Biochemist: The target is a NUDIX hydrolase from Chloroflexota, or possibly one domain of it. What is the site like?

Structural biologist: It combines a hydrophobic, partly aromatic surface, formed by helices and neighbouring strands, with loops that mix polar and nonpolar side chains. Every structure and outcome we discuss is computed, by predicting the complex and assessing its interface, and none is measured.

Biochemist: The target sequence is: MSSLTSFLARLRDRTLRRRKVAPKAKALLWDDSGAILLIKHPLETQWRLPGGFAAVDESVYDAVLRTIRELTGLQAINPIPIARVDESQFRPDAMYGDFFQMYATLFLVTRWEGDLRPVDINWGVRFFPGDRMPPNLHDEVSHALKALRAFEKTGMMQTY

The starting design, a 64-residue minibinder, is: MNYIAQFFMKGLPEDEKKLFEALRKSKVVSPEGQRKVFKENGFSEEDYEEKKDLFLFLLLVVYS

Co-folded model of the target and the binder:
Amino acid sequence: MSSLTSFLARLRDRTLRRRKVAPKAKALLWDDSGAILLIKHPLETQWRLPGGFAAVDESVYDAVLRTIRELTGLQAINPIPIARVDESQFRPDAMYGDFFQMYATLFLVTRWEGDLRPVDINWGVRFFPGDRMPPNLHDEVSHALKALRAFEKTGMMQTY
Amino acid sequence: MNYIAQFFMKGLPEDEKKLFEALRKSKVVSPEGQRKVFKENGFSEEDYEEKKDLFLFLLLVVYS
């Protein structure tokens, strides 16, 4: 029996509680050439959007600013919320889902300052032109791009 | 450390919390390096095989 399975089972027994909402923030961040900023954790295989969980008492607006700076070294300017995302569609792994309902706010970022400084030398942090997207791309990226197109057409906050 | 990671960390015994912090600070990503960190912190090879998936999960949670 795996230690992870036993660990999660013990946590379920101890909490006896309804799932808590866990807000996240993530960003579609573009450079002047139309390349998109993606990150890759060294223990994962897929490139994905920069982002992370909001801290206690932190707004998703402040969370997206903080997580972009922490992961990439960039200082985002005036992020624009464009969608609310039910993250359960992208994380079918029950390990988080037994304890948290995860919702993200997706932000559009077209202005920033600074130079890329990855959080760690082992992280992938890179701008990708649309004609040179990485082969192992997390499905969230295509859904986020679809949401951006819908936001541009309607002027309305998307939900997906 | 984010709130989600703190939640899961509360479920660990104190010696495993210390091990996790050592792994996180080491920034080691290879299995061989991780085995060394386990051994340096008093955990056997059998412990590594049993616990590696748990600690991989925790490392990924910290950066989520």

What does Tyr3Arg + Leu54Thr do to the binder?

Structural biologist: Tyr3, in the binder's first helix, hydrogen-bonds to target Lys20 and lies against Phe100. Leu54, in its fourth helix, touches target Leu4 and Phe7. Predicted affinity is essentially unchanged. Arg3 moves to target Val56, while Thr54 keeps Phe7 and hydrogen-bonds to the Leu4 backbone. The new contacts may offset those lost. The starting design remains the parent, the best so far and the base for each mutant.

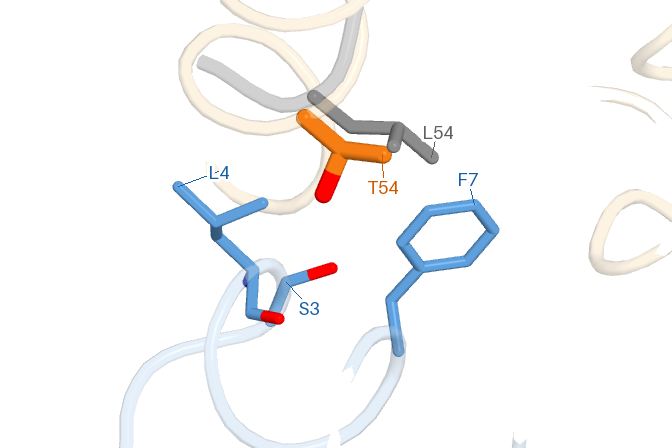
Leu54Thr beside target Ser3, Leu4 and Phe7, with the old side chain gray, the new one orange and target residues blue. Here and below, any dashes link polar atoms that lie close in one sampled model; the text goes by what most predictions agree on, which may be fewer bonds.

Biochemist: How about Lys51Asp + Phe57Ile?

Structural biologist: Both are in the fourth helix. Lys51 only grazes target Ser3, whereas Phe57 nestles among target Leu4, Met95 and Tyr96. The mutant comes out behind in the prediction, with no reliable placement on the target. I suspect isoleucine cannot fill the ring's space, but the charge reversal could also contribute.

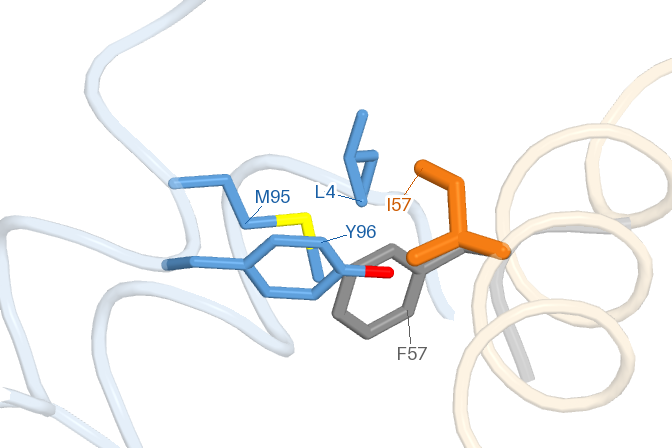
Phe57Ile with target Leu4, Met95 and Tyr96.

Biochemist: And Glu50Gln, in the same helix?

Structural biologist: Glu50 makes only glancing contact with target Ser3. Predicted binding stays about level. Gln50 is just as peripheral, so the charge here seems to matter little.

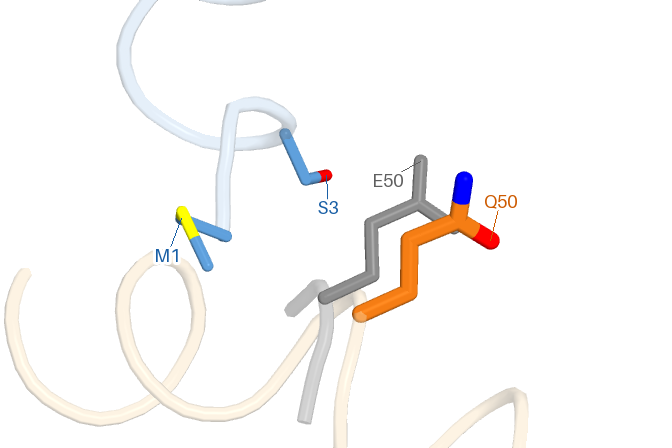
Glu50Gln near target Met1 and Ser3.

Biochemist: What happens with Leu12Phe + Leu54Lys?

Structural biologist: Leu12, in the loop after the first helix, touches target Phe7, and Leu54 touches both that ring and Leu4. The prediction is about even with the parent. Both replacements still reach Phe7, lysine presumably using its hydrocarbon stem. Elsewhere, binder Leu60 replaces Leu59 against target Leu43, and binder Lys27 loses its salt bridge to target Asp120. The edits are tolerated together but not kept.

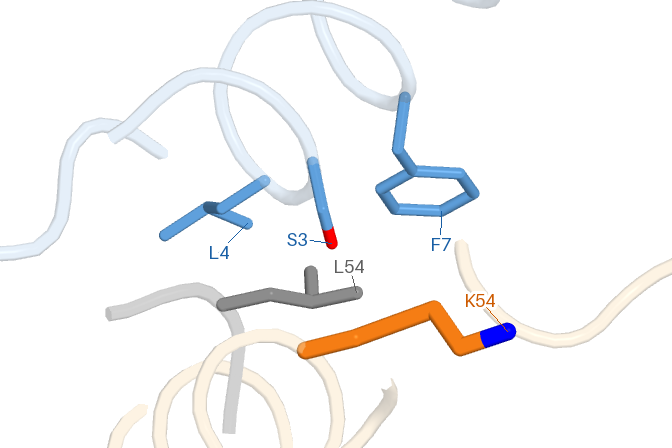
Leu54Lys alongside target Ser3, Leu4 and Phe7.

Biochemist: The binder has its own Phe7. What about Phe7Ala there?

Structural biologist: That ring projects from the first helix onto target Leu11, Phe99 and Phe100. The edit is predicted to weaken binding, and the complex no longer has a dependable pose. A methyl group probably leaves too much of this hydrophobic patch uncovered. Since the edit stands alone, the loss can be traced to this position.

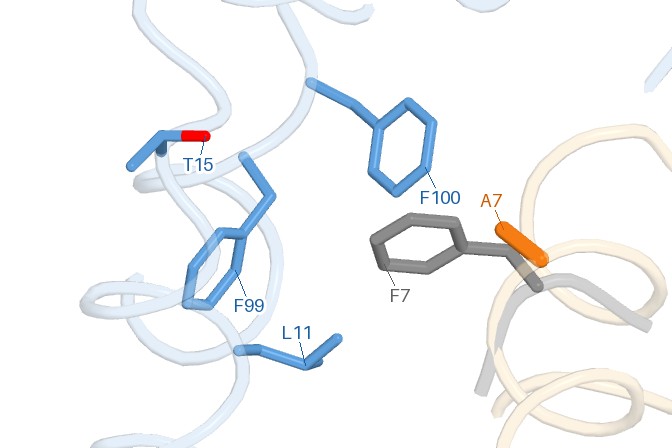
Binder Phe7Ala facing target Leu11, Thr15, Phe99 and Phe100.

Biochemist: How does Leu54Tyr + Tyr63Leu fare?

Structural biologist: Leu54 rests on target Leu4 and Phe7, and Tyr63, late in the fourth helix, on target His41 and Trp123. This is a poorer predicted binder, and its position on the target is uncertain. Position 54 accepts threonine and lysine in other pairs, so I lean toward the lost ring at 63 as the cause, although tyrosine might also crowd position 54.

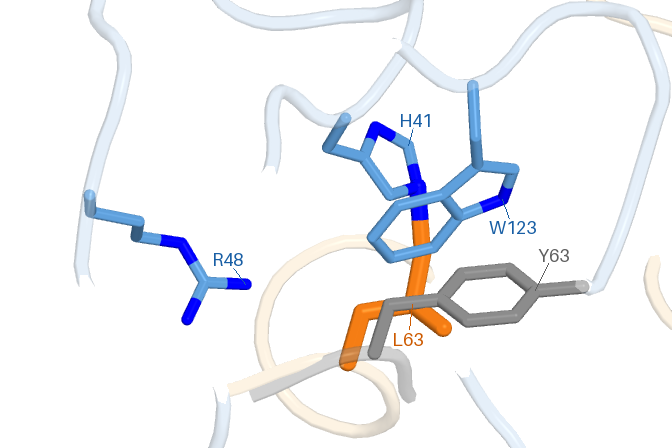
Tyr63Leu with target His41, Arg48 and Trp123.

Biochemist: What does Leu56Asn do?

Structural biologist: Leu56, in the fourth helix, leans on target Leu43. Predicted affinity rises, and this mutant becomes the parent. Asn56 still touches Leu43, binder Leu60 now joins it, and binder Tyr63 reaches target Val119. No new hydrogen bond to the target appears, so the benefit may come from the helix settling differently.

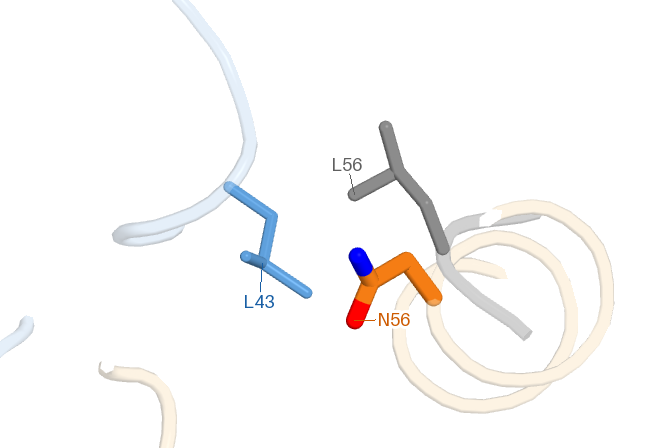
Leu56Asn next to target Leu43.

Biochemist: With Asn56 in place, what about Lys27Trp?

Structural biologist: Lys27 sits in a binder loop, against target Asp120. The edit is predicted to weaken binding. Tryptophan covers target Val119 and Asp120, and binder Ile4 gains target Ala22 and Tyr96. However, binder Phe7 loses target Leu11, Asp53 loses target Leu4, and Tyr63 loses Val119. The bulky indole may shift the whole binder, and it gives up a positive charge beside an aspartate.

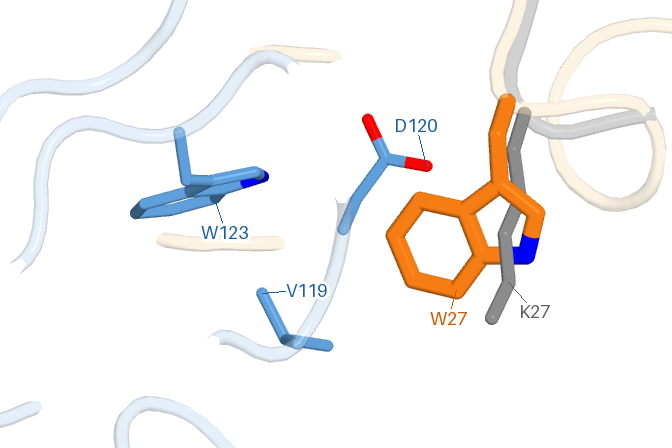
Lys27Trp near target Val119, Asp120 and Trp123.

Biochemist: And Phe7Trp on the binder?

Structural biologist: The phenylalanine contacts target Leu11, Phe99 and Phe100. Predicted affinity holds roughly steady. Tryptophan keeps those partners and adds target Thr15, while binder Phe8 picks up target Tyr96. Taken with the alanine result, this suggests the patch needs a large hydrophobic group that phenylalanine already supplies. The parent keeps Phe7.

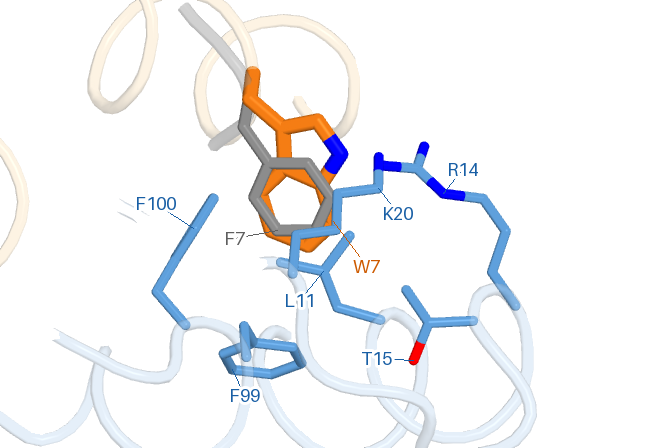
Binder Phe7Trp among target Leu11, Thr15, Phe99 and Phe100.

Biochemist: What comes of Leu59Asp + Ser64Arg?

Structural biologist: Leu59, in the fourth helix, touches target Leu43. Ser64, the binder's C-terminal residue, fits against target Phe53 and Tyr96, with a backbone hydrogen bond to the former and a hydrogen bond to the latter. Predicted affinity falls, and no trustworthy arrangement emerges. Aspartate may suit a leucine neighbour poorly, or arginine may be too long for the serine's niche.

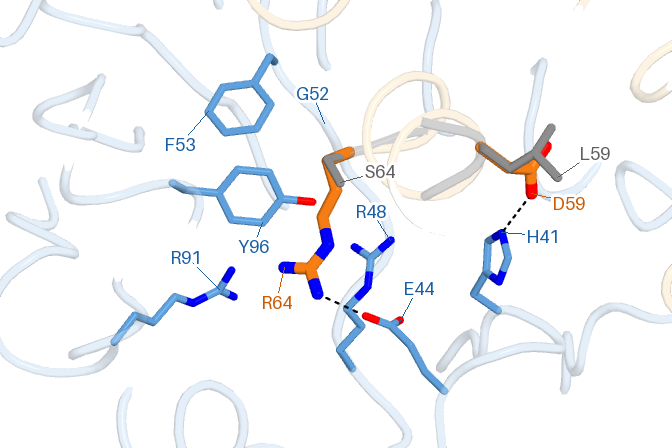
Ser64Arg + Leu59Asp with target His41, Glu44, Arg48, Phe53 and Tyr96.

Biochemist: How about Leu59Tyr + Leu60Trp?

Structural biologist: Both leucines contact target Leu43, and Leu60 also meets His41 and Glu44. The pair comes out behind in the prediction. Both rings touch His41, and Trp60 reaches target Tyr96 and hydrogen-bonds to Glu44, but neither retains Leu43. Binder Phe8 gains Tyr96, while binder Phe7 loses target Leu11 and Tyr63 loses His41. The added bulk probably disturbs more packing than it provides.

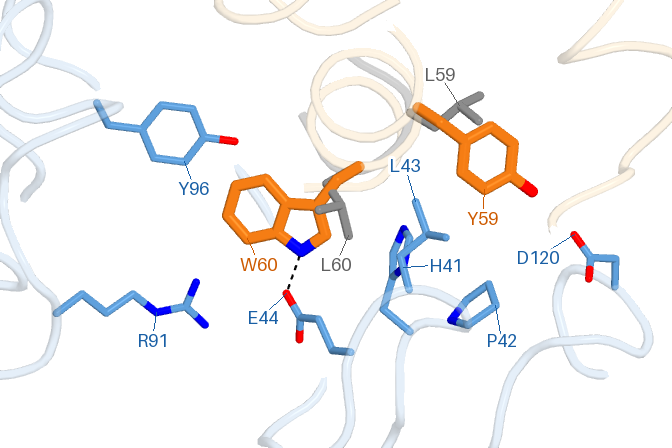
Leu60Trp + Leu59Tyr around target His41, Leu43, Glu44 and Tyr96.

Biochemist: And Leu59Val + Val61Glu?

Structural biologist: Leu59 lies against target Leu43, and Val61, on the same helix, against target Tyr96. Predicted affinity falls sharply, leaving no credible docked structure. Pressing a carboxylate against an aromatic ring could be costly, since it would have to shed water. Still, every mutant so far that replaces Leu59 loses ground, so I cannot blame glutamate alone.

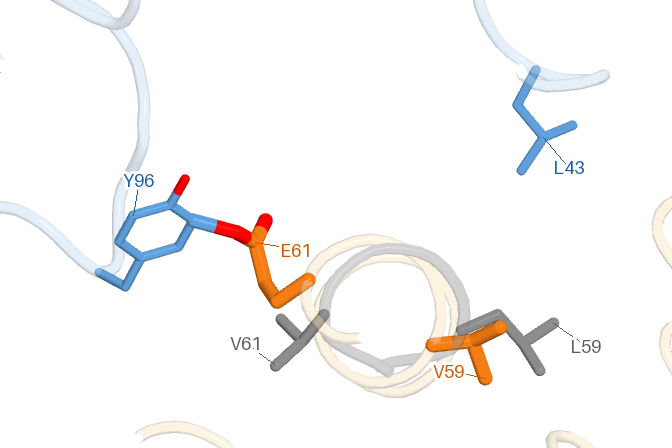
Val61Glu + Leu59Val beside target Leu43 and Tyr96.

Biochemist: What about Gly11Asn + Val29Thr?

Structural biologist: Gly11, at the end of the first helix, scarcely reaches target Phe7 and Arg14. Val29, in a loop, contacts target Pro42 and Asn122. This is a better predicted binder, and both edits pass into the parent. Asn11 lies against target Phe7 and Leu11 and hydrogen-bonds to Arg14, while Thr29 hydrogen-bonds to Asn122. Binder Tyr3 gains a backbone hydrogen bond with target Ala54, and Ile4 and Phe8 gain target Tyr96, though binder Leu59 and Leu60 leave Leu43 and Tyr63 leaves His41. Filling the gap at glycine and pairing polar groups could both help.

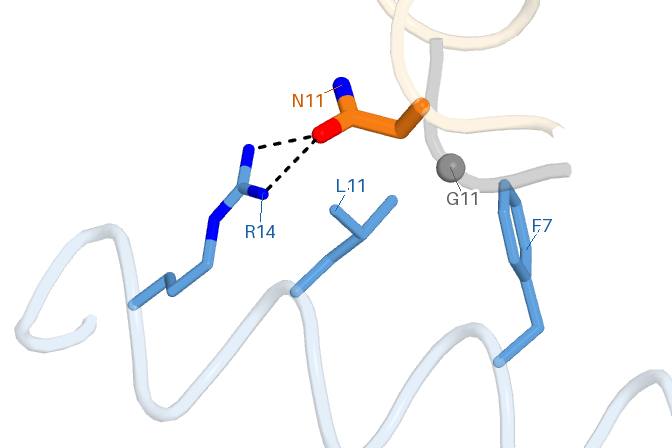
Gly11Asn with target Phe7, Leu11 and Arg14.

Biochemist: On that background, what does Lys27His + Leu60Ile do?

Structural biologist: In this parent, Lys27 only skims target Val119 and Asp120, and Leu60 touches target His41 and Glu44. The pair is predicted to strengthen binding and is carried forward. His27 sits against Asp120 and hydrogen-bonds to it, while Ile60 contacts target Leu43 and Glu44. Binder Thr29 trades its Asn122 bond for contact with target Pro42 and Leu43, and the backbone of binder Leu59 bonds to His41. A closer fit to the target's loops seems likely, though neither edit is isolated.

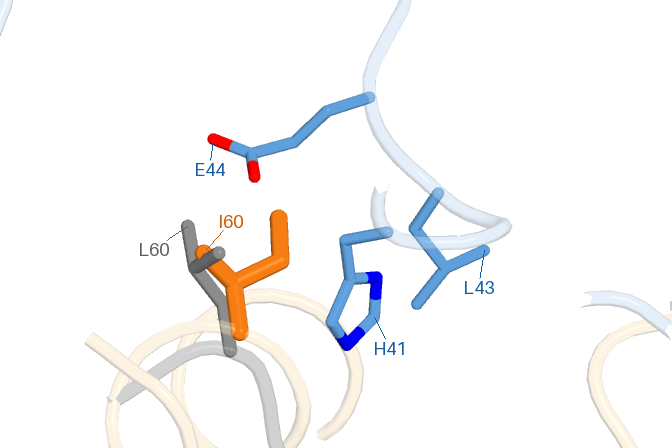
Leu60Ile against target His41, Leu43 and Glu44.

Biochemist: What if the same loop position gets His27Tyr?

Structural biologist: His27 touches and hydrogen-bonds to target Asp120. The prediction shows no clear difference. Tyrosine lacks that bond but lies on target Val119 as well as Asp120, perhaps compensating. Tryptophan reaches the same residues and falls behind in an earlier parent, so ring size may matter. Histidine stays.

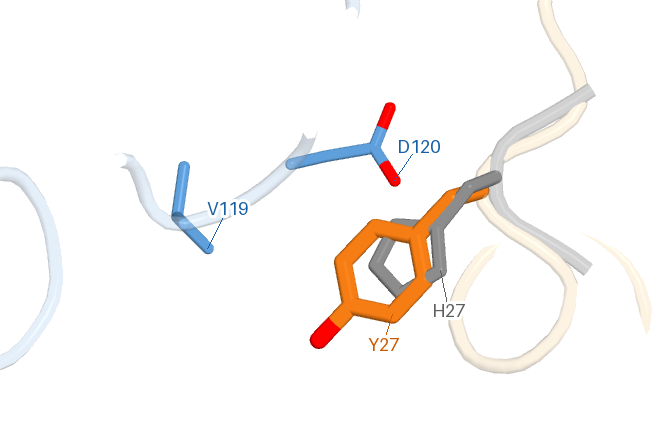
His27Tyr beside target Val119 and Asp120.

Biochemist: And Asn11Gln?

Structural biologist: Asn11 contacts target Phe7 and Leu11, with no Arg14 bond in this parent's model. The mutant is a poorer predicted binder. Glutamine keeps both contacts and does bond to Arg14, but binder Tyr3 loses its backbone bond with target Ala54, binder Phe7 loses target Thr15, and Leu12 loses target Phe7. The extra methylene may nudge the first helix out of place.

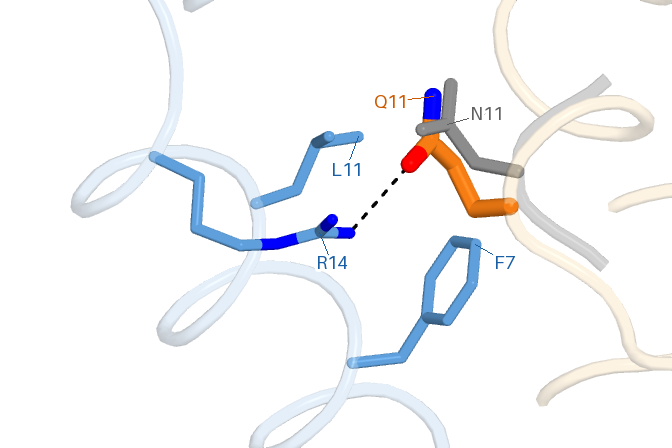
Asn11Gln near target Phe7, Leu11 and Arg14.

Biochemist: How does Ile4Val turn out?

Structural biologist: Ile4, in the first helix, sits among target Phe53, Tyr96 and Phe100. Predicted affinity rises, making this the parent. Valine keeps Phe53 and Phe100 but gives up Tyr96, and binder Phe57 loses target Leu8. Those contacts do not explain the gain, though a smaller side chain might fit with less strain.

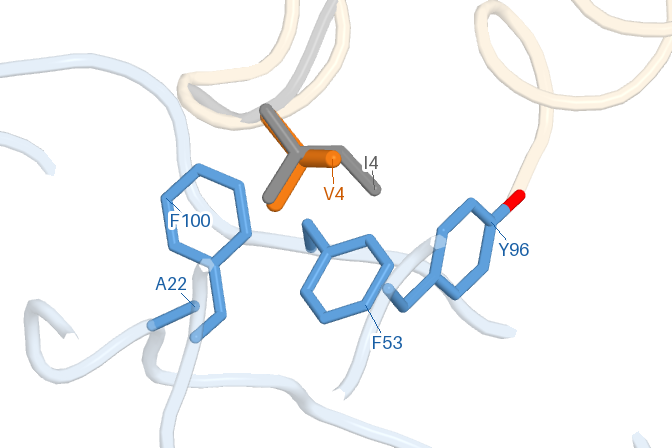
Ile4Val amid target Ala22, Phe53, Tyr96 and Phe100.

Biochemist: Which design is best overall?

Structural biologist: The one carrying Ile4Val + Gly11Asn + Lys27His + Val29Thr + Leu56Asn + Leu60Ile. It comes out far ahead of the start in the prediction, with a confidently modelled interface.

Its sequence is: MNYVAQFFMKNLPEDEKKLFEALRKSHVTSPEGQRKVFKENGFSEEDYEEKKDLFNFLLIVVYS

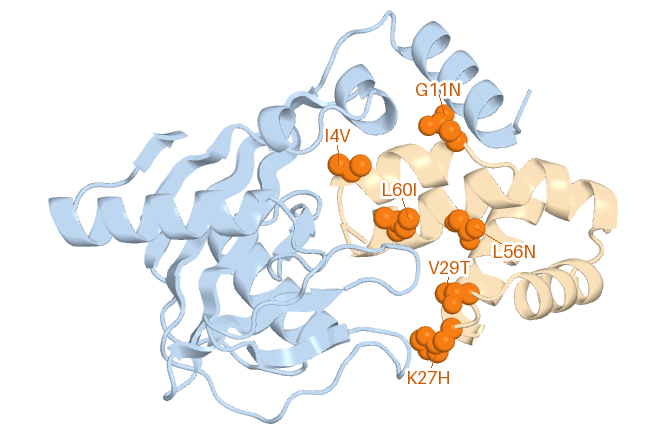
The whole final complex, with the target pale blue, the binder pale orange and side chains that differ from the start as orange spheres.

Biochemist: So what does this target want from a binder?

Structural biologist: The predictions favor hydrophobic coverage from the first and fourth helices. Binder position 7 needs a large ring against target Leu11, Phe99 and Phe100, with binder Phe8 alongside. Position 4 prefers valine to isoleucine against target Phe53 and Phe100. Binder Phe57, Leu59, Val61, Tyr63 and Ser64 look worth keeping, although the evidence for each comes from paired edits.

Around that core, the models favor modestly sized side chains: Asn11 near target Arg14, His27 or tyrosine at Asp120, and Thr29, Asn56 and Ile60 around Leu43. Binder positions 3, 12, 50 and 54 appear more forgiving.

The predictions argue against alanine at 7, glutamine at 11 and tryptophan at 27 and, less certainly, against bulky rings at 59 and 60 or charges at 59, 61 and 64. An extra contact or hydrogen bond can accompany weaker predicted binding, so each side chain should be judged by how the whole interface fits.